User: The target is a GNAT family acetyltransferase from the Bacteroidota/Chlorobiota group.

Target sequence: MTTNIAEQIANLLNERNQLTIQYTADKILENSENYVYLLEEEKIIACAESKCVQWYQWEISHVLVAKDYEGKGFGNKILNEAEIKAKTGNAKILQCTIRTNNENSIRLFSRNGYVQVNRFFYPKSGNWVYVYQKSISQN

Starting binder sequence: QYNYFRDASPPSGDVEADGIVVTLERIRGGYAWYVYIWKDGDDPDSITAVYQSSPDPLSRDEAEAEARRIAREATGDPDPDIDLVINLEEISR

The two are predicted to dock like this:
């Protein structure tokens, strides 16, 4: 991951993020190994973070599509790339945590075979959260 | 039969935590538990670790005690600040 790509990812997160925390290129680069992304001539089309949260369980987060590429199936495509990364790491459970008002993410993950396994209020952020999971068959 | 609890690696003791949520979920025959750990408590997308019980139901007290033990072992903190959520609505599992 180059600094230019990390800056683009950080900018996408900050545009779509309603949190008080801002992402920087340095924060993205610290976790660069977790990211998958699609480029058109050095411009980010879409990105996601796919990370091991324990040896059989991977969290998929930060699924973003650049504004100019929305509505063209790139959300599904980048989610598939994030899942391939997790499968290469021998994941048995894929997971995401989604704010309950994020209808676009809920539709994306539901259409891709994820099911809701939990719902709770997260006091630190003041948000209701769904947990969605998909089980992976090995071999 | 697959048992994620028995197959999981031991908690590392170095998981950085700014927020910890333990959920107890009502299931057929008892309770299941989940542990969620966030590096940055203001960002619900910053989850860094997740643990969950086996499919075998536990008593409420057993589920809570096990989940709290896992949180201690994962973080290396003998007294972590845990937000406990108990969901009394029965779910299929």
């Amino acid at each position: 991951m180059t600094t230019n790509i990390a800056e683009q990812i950080a900018n996408l997160l900050n545009e779509r993020n309603q949190l008080t925390i801002q992402y920087t290129a340095d924060k993205i680069l610290e976790n660069s190994e977790n990211y998958v992304y699609l480029l058109e001539e050095e411009k980010i089309i879409a990105c996601a973070e796919s990370k091991c949260v324990q040896w059989y369980q991977w969290e998929i987060s930060h699924v973003l599509v650049a504004k100019d590429y929305e509505g063209k199936g790139f959300g599904n495509k980048i989610l598939n790339e994030a899942e391939i990364k997790a499968k290469t790491g021998n994941a048995k459970i894929l997971q995401c945590t989604i704010r309950t008002n994020n209808e676009n993410s809920i539709r994306l993950f539901s259409r891709n075979g994820y099911v809701q396994v939990n719902r709770f209020f997260y006091p630190k952020s003041g948000n209701w959260v769904y947990v969605y999971q998909k089980s992976i068959s090995q071999n | 039969q697959y048992n994620y609890f028995r197959d999981a690696s031991p908690p590392s003791g170095d998981v950085e935590a700014d927020g910890i949520v333990v959920t107890l979920e009502r299931i057929r025959g008892g309770y299941a538990w989940y542990v969620y750990i966030w590096k940055d408590g203001d960002d619900p997308d910053s989850i860094t670790a997740v643990y969950q019980s086996s499919p075998d139901p536990l008593s409420r007290d057993e589920a809570e005690a096990e989940a709290r033990r896992i949180a201690r072992e994962a973080t290396g903190d003998p007294d972590p600040d845990i937000d406990l959520v108990i969901n009394l609505e029965e779910i299929s599992r």

Reply: Every structure and change in binding described here is predicted, not measured.

User: In the first trial, is predicted binding worse or better with lysine in place of the binder's Ile47 and methionine in place of Ala49?

Reply: Far worse, so the starting design remains the incumbent. Ile47 rests against target Glu59 and hydrogen-bonds through its backbone to Lys51, while Ala49 grazes target Val53. The variant cannot be placed reliably, so its contacts cannot identify the culprit.

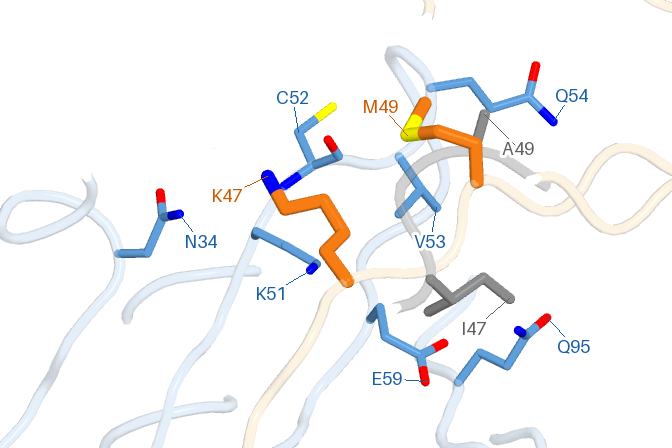
Lysine and methionine in place of Ile47 and Ala49, overlaid on the earlier pose, with old side chains gray, new ones orange, and target residues including Lys51, Val53 and Glu59 blue. Throughout, dashed lines are the polar contacts of just the one model drawn; the text goes by what most predictions agree on, which may be fewer bonds.

User: Label proline in place of Ser9, with serine in place of Pro44, as a predicted gain, loss or neutral.

Reply: Gain, and both carry forward. Pro9 lies against target Trp55 without serine's hydrogen bond. Position 44 trades contact with target Leu19 for a hydrogen bond to Arg99, and binder Asp83 gains a salt bridge to target Lys124. Either mutation could be responsible.

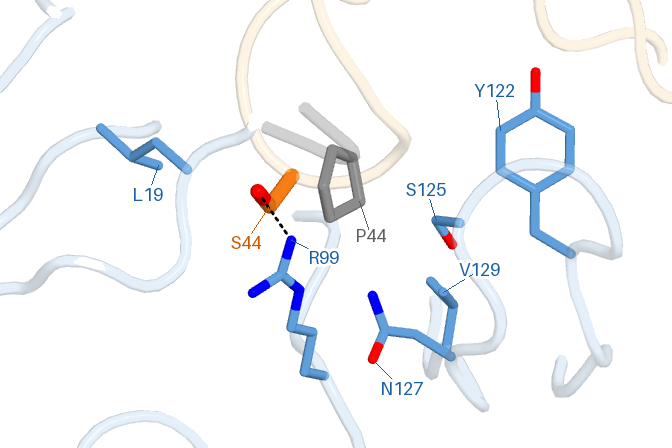
Serine in place of Pro44, near target Leu19 and Arg99.

User: How do alanine in place of Asp40 and tyrosine in place of Asp83 affect binding strength?

Reply: Predicted strength falls sharply, and the incumbent stays. Asp40 lightly contacts target Ile21 and Lys27, while Asp83 pairs with target Lys124. Removing acids near lysines may hurt, but the variant has no dependable pose to check.

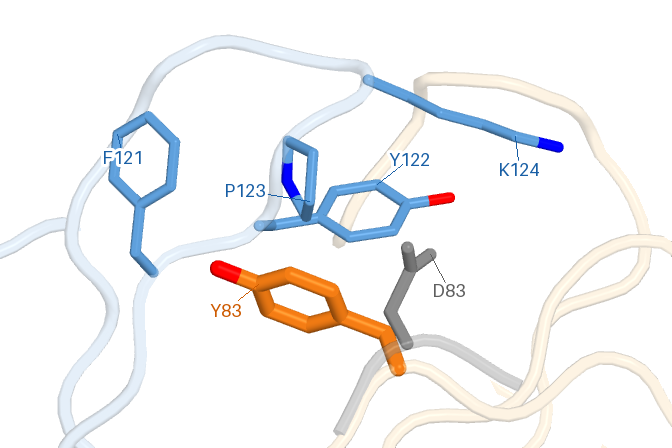
Tyrosine in place of Asp83, near target Pro123 and Lys124.

User: True or false: glutamine in place of both Glu25 and Val85 changes predicted binding very little.

Reply: False; it improves, making this the incumbent. Gln85 keeps valine's contact with target Phe120 and also reaches Phe121, hydrogen-bonding to its backbone. Gln25 loses glutamate's hydrogen bond to target Asn118, and binder Asp83 loses its salt bridge. The new backbone bond may help, though neither mutation is tested alone.

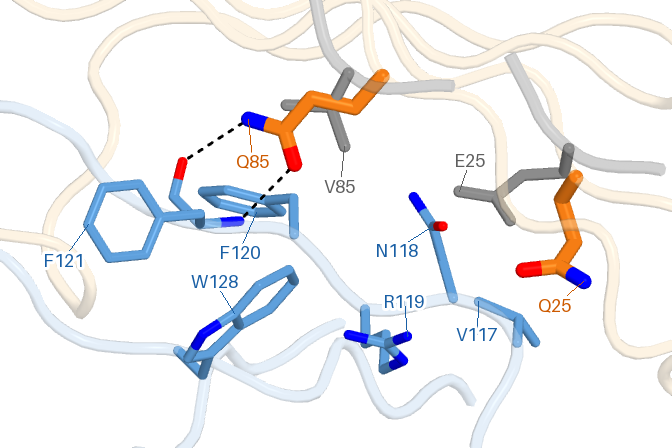
Glutamine in place of Glu25 and Val85, near target Asn118, Phe120 and Phe121.

User: Is predicted binding worse or better with leucine in place of Gln85?

Reply: Far worse, so glutamine stays. Leucine still meets target Phe120 but loses Phe121, having no side-chain group to bond with that backbone. The backbone pairing of binder Val50 with target Val53 also disappears.

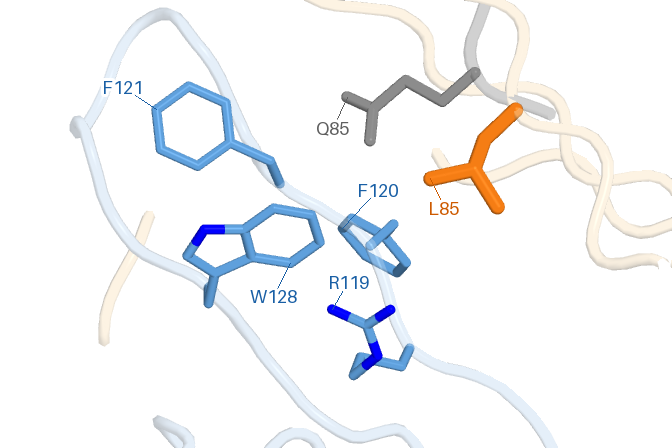
Leucine in place of Gln85, near target Phe120 and Phe121.

User: Is methionine in place of Gln85 a predicted gain, loss or neutral?

Reply: Loss, and it is dropped. Methionine likewise keeps target Phe120 and loses Phe121. Since it roughly matches glutamine's reach, the amide probably matters more than length.

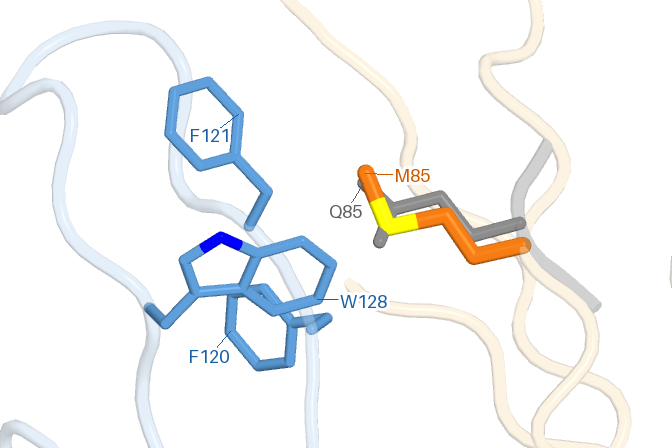
Methionine in place of Gln85, near target Phe120 and Phe121.

User: Identify the impact of glutamate in place of Tyr34 on binding strength.

Reply: Predicted strength decreases, so tyrosine stays. Its ring covers target Val117 and Asn118, whereas glutamate offers a hydrogen bond to Asn118. Binder Asn87 also loses hydrogen bonds to target Asn118 and Arg119. The new bond seems a poor exchange.

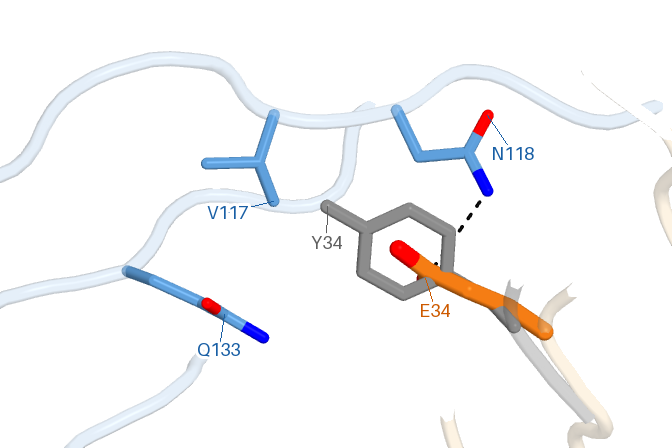
Glutamate in place of Tyr34, near target Val117 and Asn118.

User: True or false: glycine in place of Asp7, with valine in place of Pro9, hardly changes predicted binding.

Reply: False; it deteriorates, and neither is kept. Val9 still meets target Trp55, but Gly7 loses aspartate's faint contact there. Binder Tyr4 parts from target Trp55 and Lys92, and binder Ala8 from target Tyr56. Either mutation could loosen this loop.

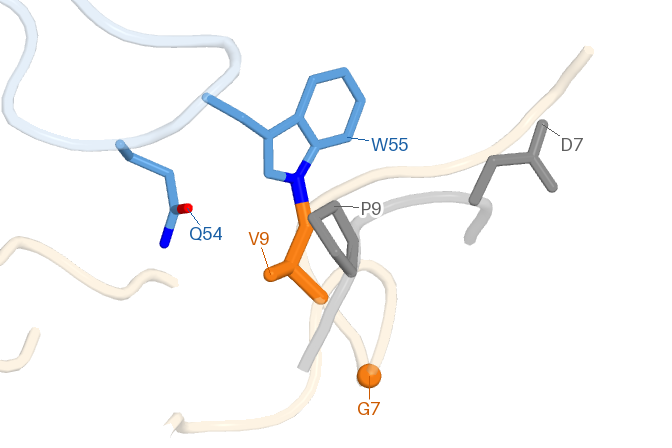
Glycine and valine in place of Asp7 and Pro9, near target Gln54 and Trp55.

User: Is predicted binding worse or better with serine in place of Asp45?

Reply: Neither; it is about the same, and the incumbent stands. Aspartate skims target Ser61, His62 and Thr97, while serine hydrogen-bonds to His62. That bond may merely replace one with water.

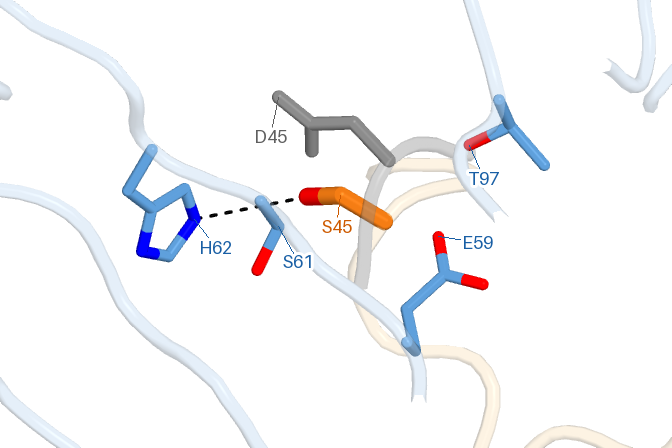
Serine in place of Asp45, near target Ser61, His62 and Thr97.

User: Label tyrosine in place of Asp43, with asparagine in place of Asp83, as a predicted gain, loss or neutral.

Reply: Neutral, so neither carries forward. Asp43 makes only glancing contacts, whereas tyrosine settles against target Thr97, Arg99, Tyr122 and Val129. Position 83 still just brushes target Pro123. The contacts do not explain why the extra packing brings no benefit.

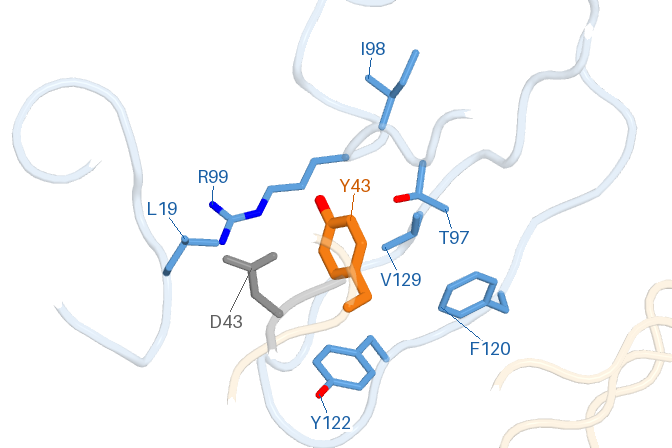
Tyrosine in place of Asp43, near target Thr97, Arg99, Tyr122 and Val129.

User: What do valine in place of Ala49 and tyrosine in place of Asp83 do to binding strength?

Reply: Predicted strength is essentially unaffected, and the incumbent stays. Position 49 still grazes target Val53, while Tyr83 makes fuller contact with target Phe121 and Pro123. Tolerance of tyrosine here suggests that removing Asp40 drives the third trial's loss, although the surrounding sequence differs.

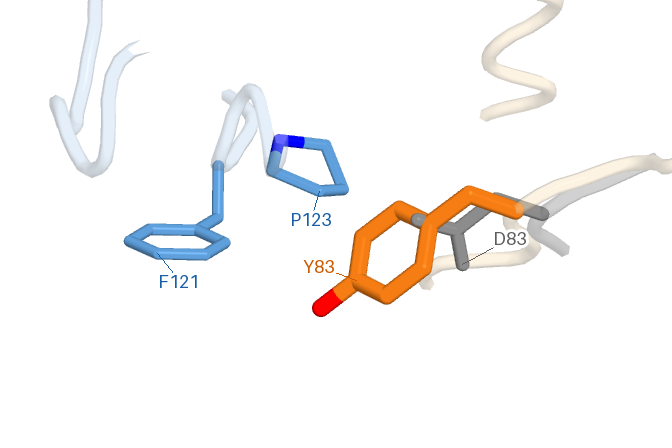
Tyrosine in place of Asp83, near target Phe121 and Pro123.

User: True or false: phenylalanine in place of Tyr4, with leucine in place of Ile91, changes predicted binding very little.

Reply: True, and neither is adopted. Phe4 loses target Trp55 but retains Tyr56, Lys92 and Ile93. Leu91 keeps target Val117 and adds Gln116. These similar side chains appear to do similar work.

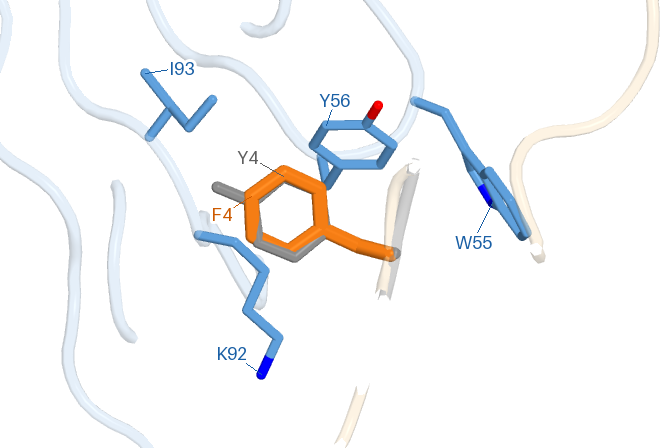
Phenylalanine in place of Tyr4, near target Trp55, Tyr56, Lys92 and Ile93.

User: Is predicted binding worse or better with isoleucine in place of the binder's Val21?

Reply: Better, giving a new incumbent. Both side chains reach from the first strand to target Phe120, and isoleucine's extra carbon may fit the ring more snugly. Binder Asp18 also gains a salt bridge to target Lys124.

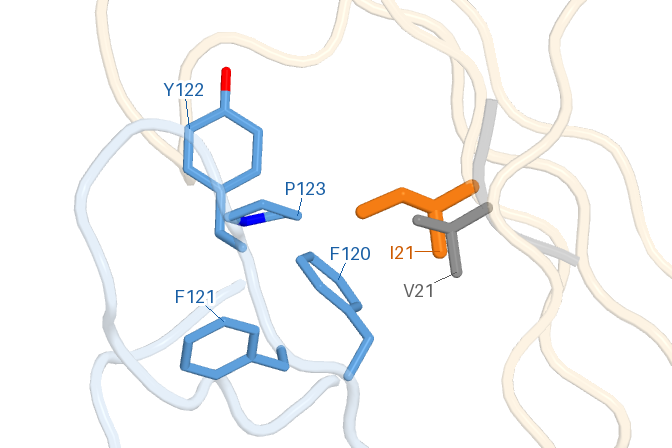
Isoleucine in place of Val21, near target Phe120 and Tyr122.

User: Is phenylalanine in place of Tyr36 a predicted gain, loss or neutral?

Reply: Neutral, so tyrosine remains. The ring still lies against target Phe120 and Val131, and the lost hydrogen bond to Asn118 appears dispensable.

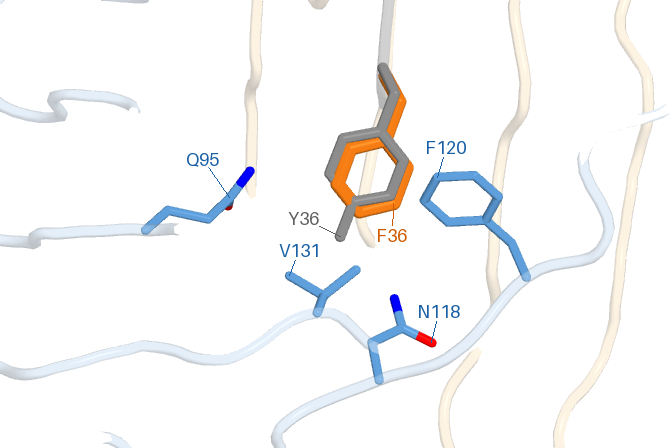
Phenylalanine in place of Tyr36, near target Asn118, Phe120 and Val131.

User: Identify the impact of serine in place of Pro9 on binding strength.

Reply: Predicted strength decreases, so proline stays. Serine only skims target Trp55, and the links from binder Asp18 to target Lys124 and binder Asp42 to target Thr20 vanish. This isolates a benefit of proline, perhaps from stiffening the loop.

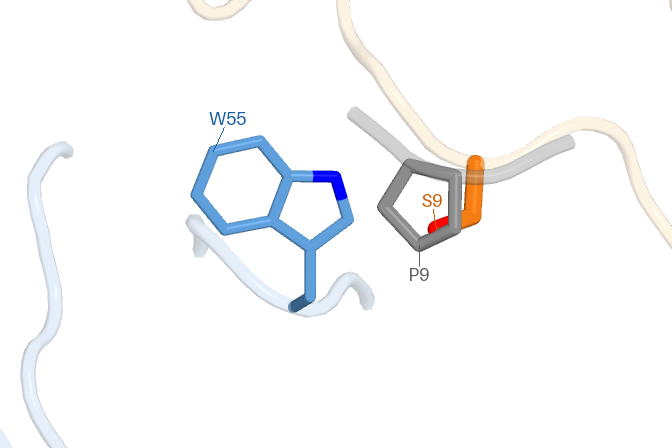
Serine in place of Pro9, near target Trp55.

User: True or false: phenylalanine in place of Tyr34, with aspartate in place of Ile91, hardly changes predicted binding.

Reply: False; it deteriorates greatly, and both are dropped. Phe34 retains target Val117 and Asn118, but Asp91 loses isoleucine's hold on target Gln116 and Val117. Putting a charge beside that nonpolar valine is the likelier cause, though it is not tested separately.

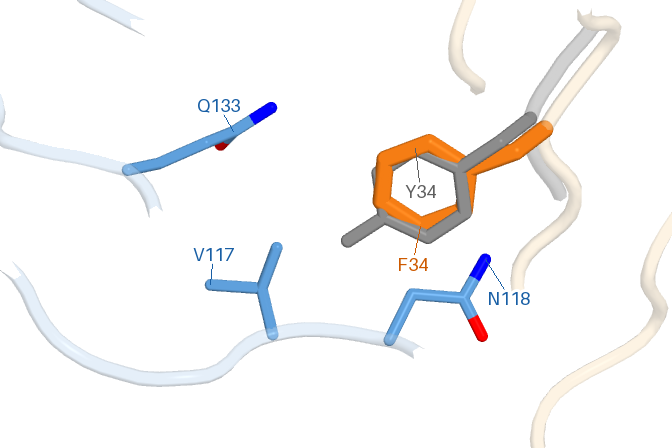
Phenylalanine in place of Tyr34, near target Val117 and Asn118.

User: Which design is best overall?

Reply: The incumbent, carrying Pro9, Ile21, Gln25, Ser44 and Gln85, is predicted to bind far better than the start.

Final sequence: QYNYFRDAPPPSGDVEADGIIVTLQRIRGGYAWYVYIWKDGDDSDSITAVYQSSPDPLSRDEAEAEARRIAREATGDPDPDIDLQINLEEISR

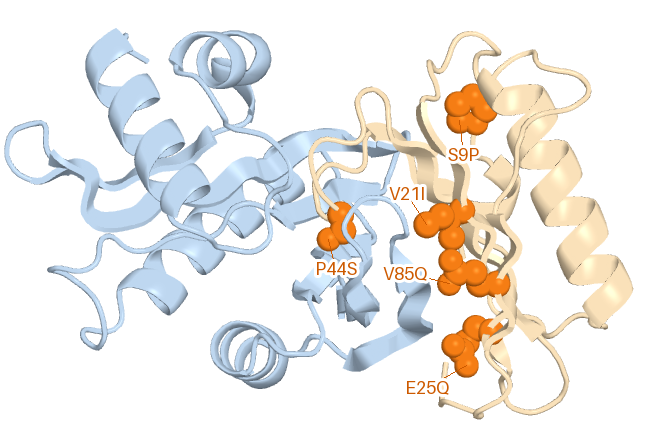
The final complex, with the target pale blue, the binder pale orange, and side chains that differ from the start as orange spheres.

User: What does this target want from a binder?

Reply: The predictions favor nonpolar cover for target Phe120, supplied by binder Ile21, Tyr36 and Trp38, with glutamine at 85 bonding to the target's Phe121 backbone. They favor a ring at binder position 34 and isoleucine or leucine at 91 beside target Val117. By target Trp55 and Tyr56, proline is preferred at binder position 9, while either tested ring serves at 4. Binder Val50 pairs backbones with target Val53, and binder Asp18, Asp40, Asp42 and Asp45 meet basic target residues.

The predictions argue against leucine or methionine at 85, glutamate at 34 and serine at 9. From paired mutations only, they also caution against lysine at 47 with methionine at 49, glycine at 7 with valine at 9, aspartate at 91, and removing Asp40.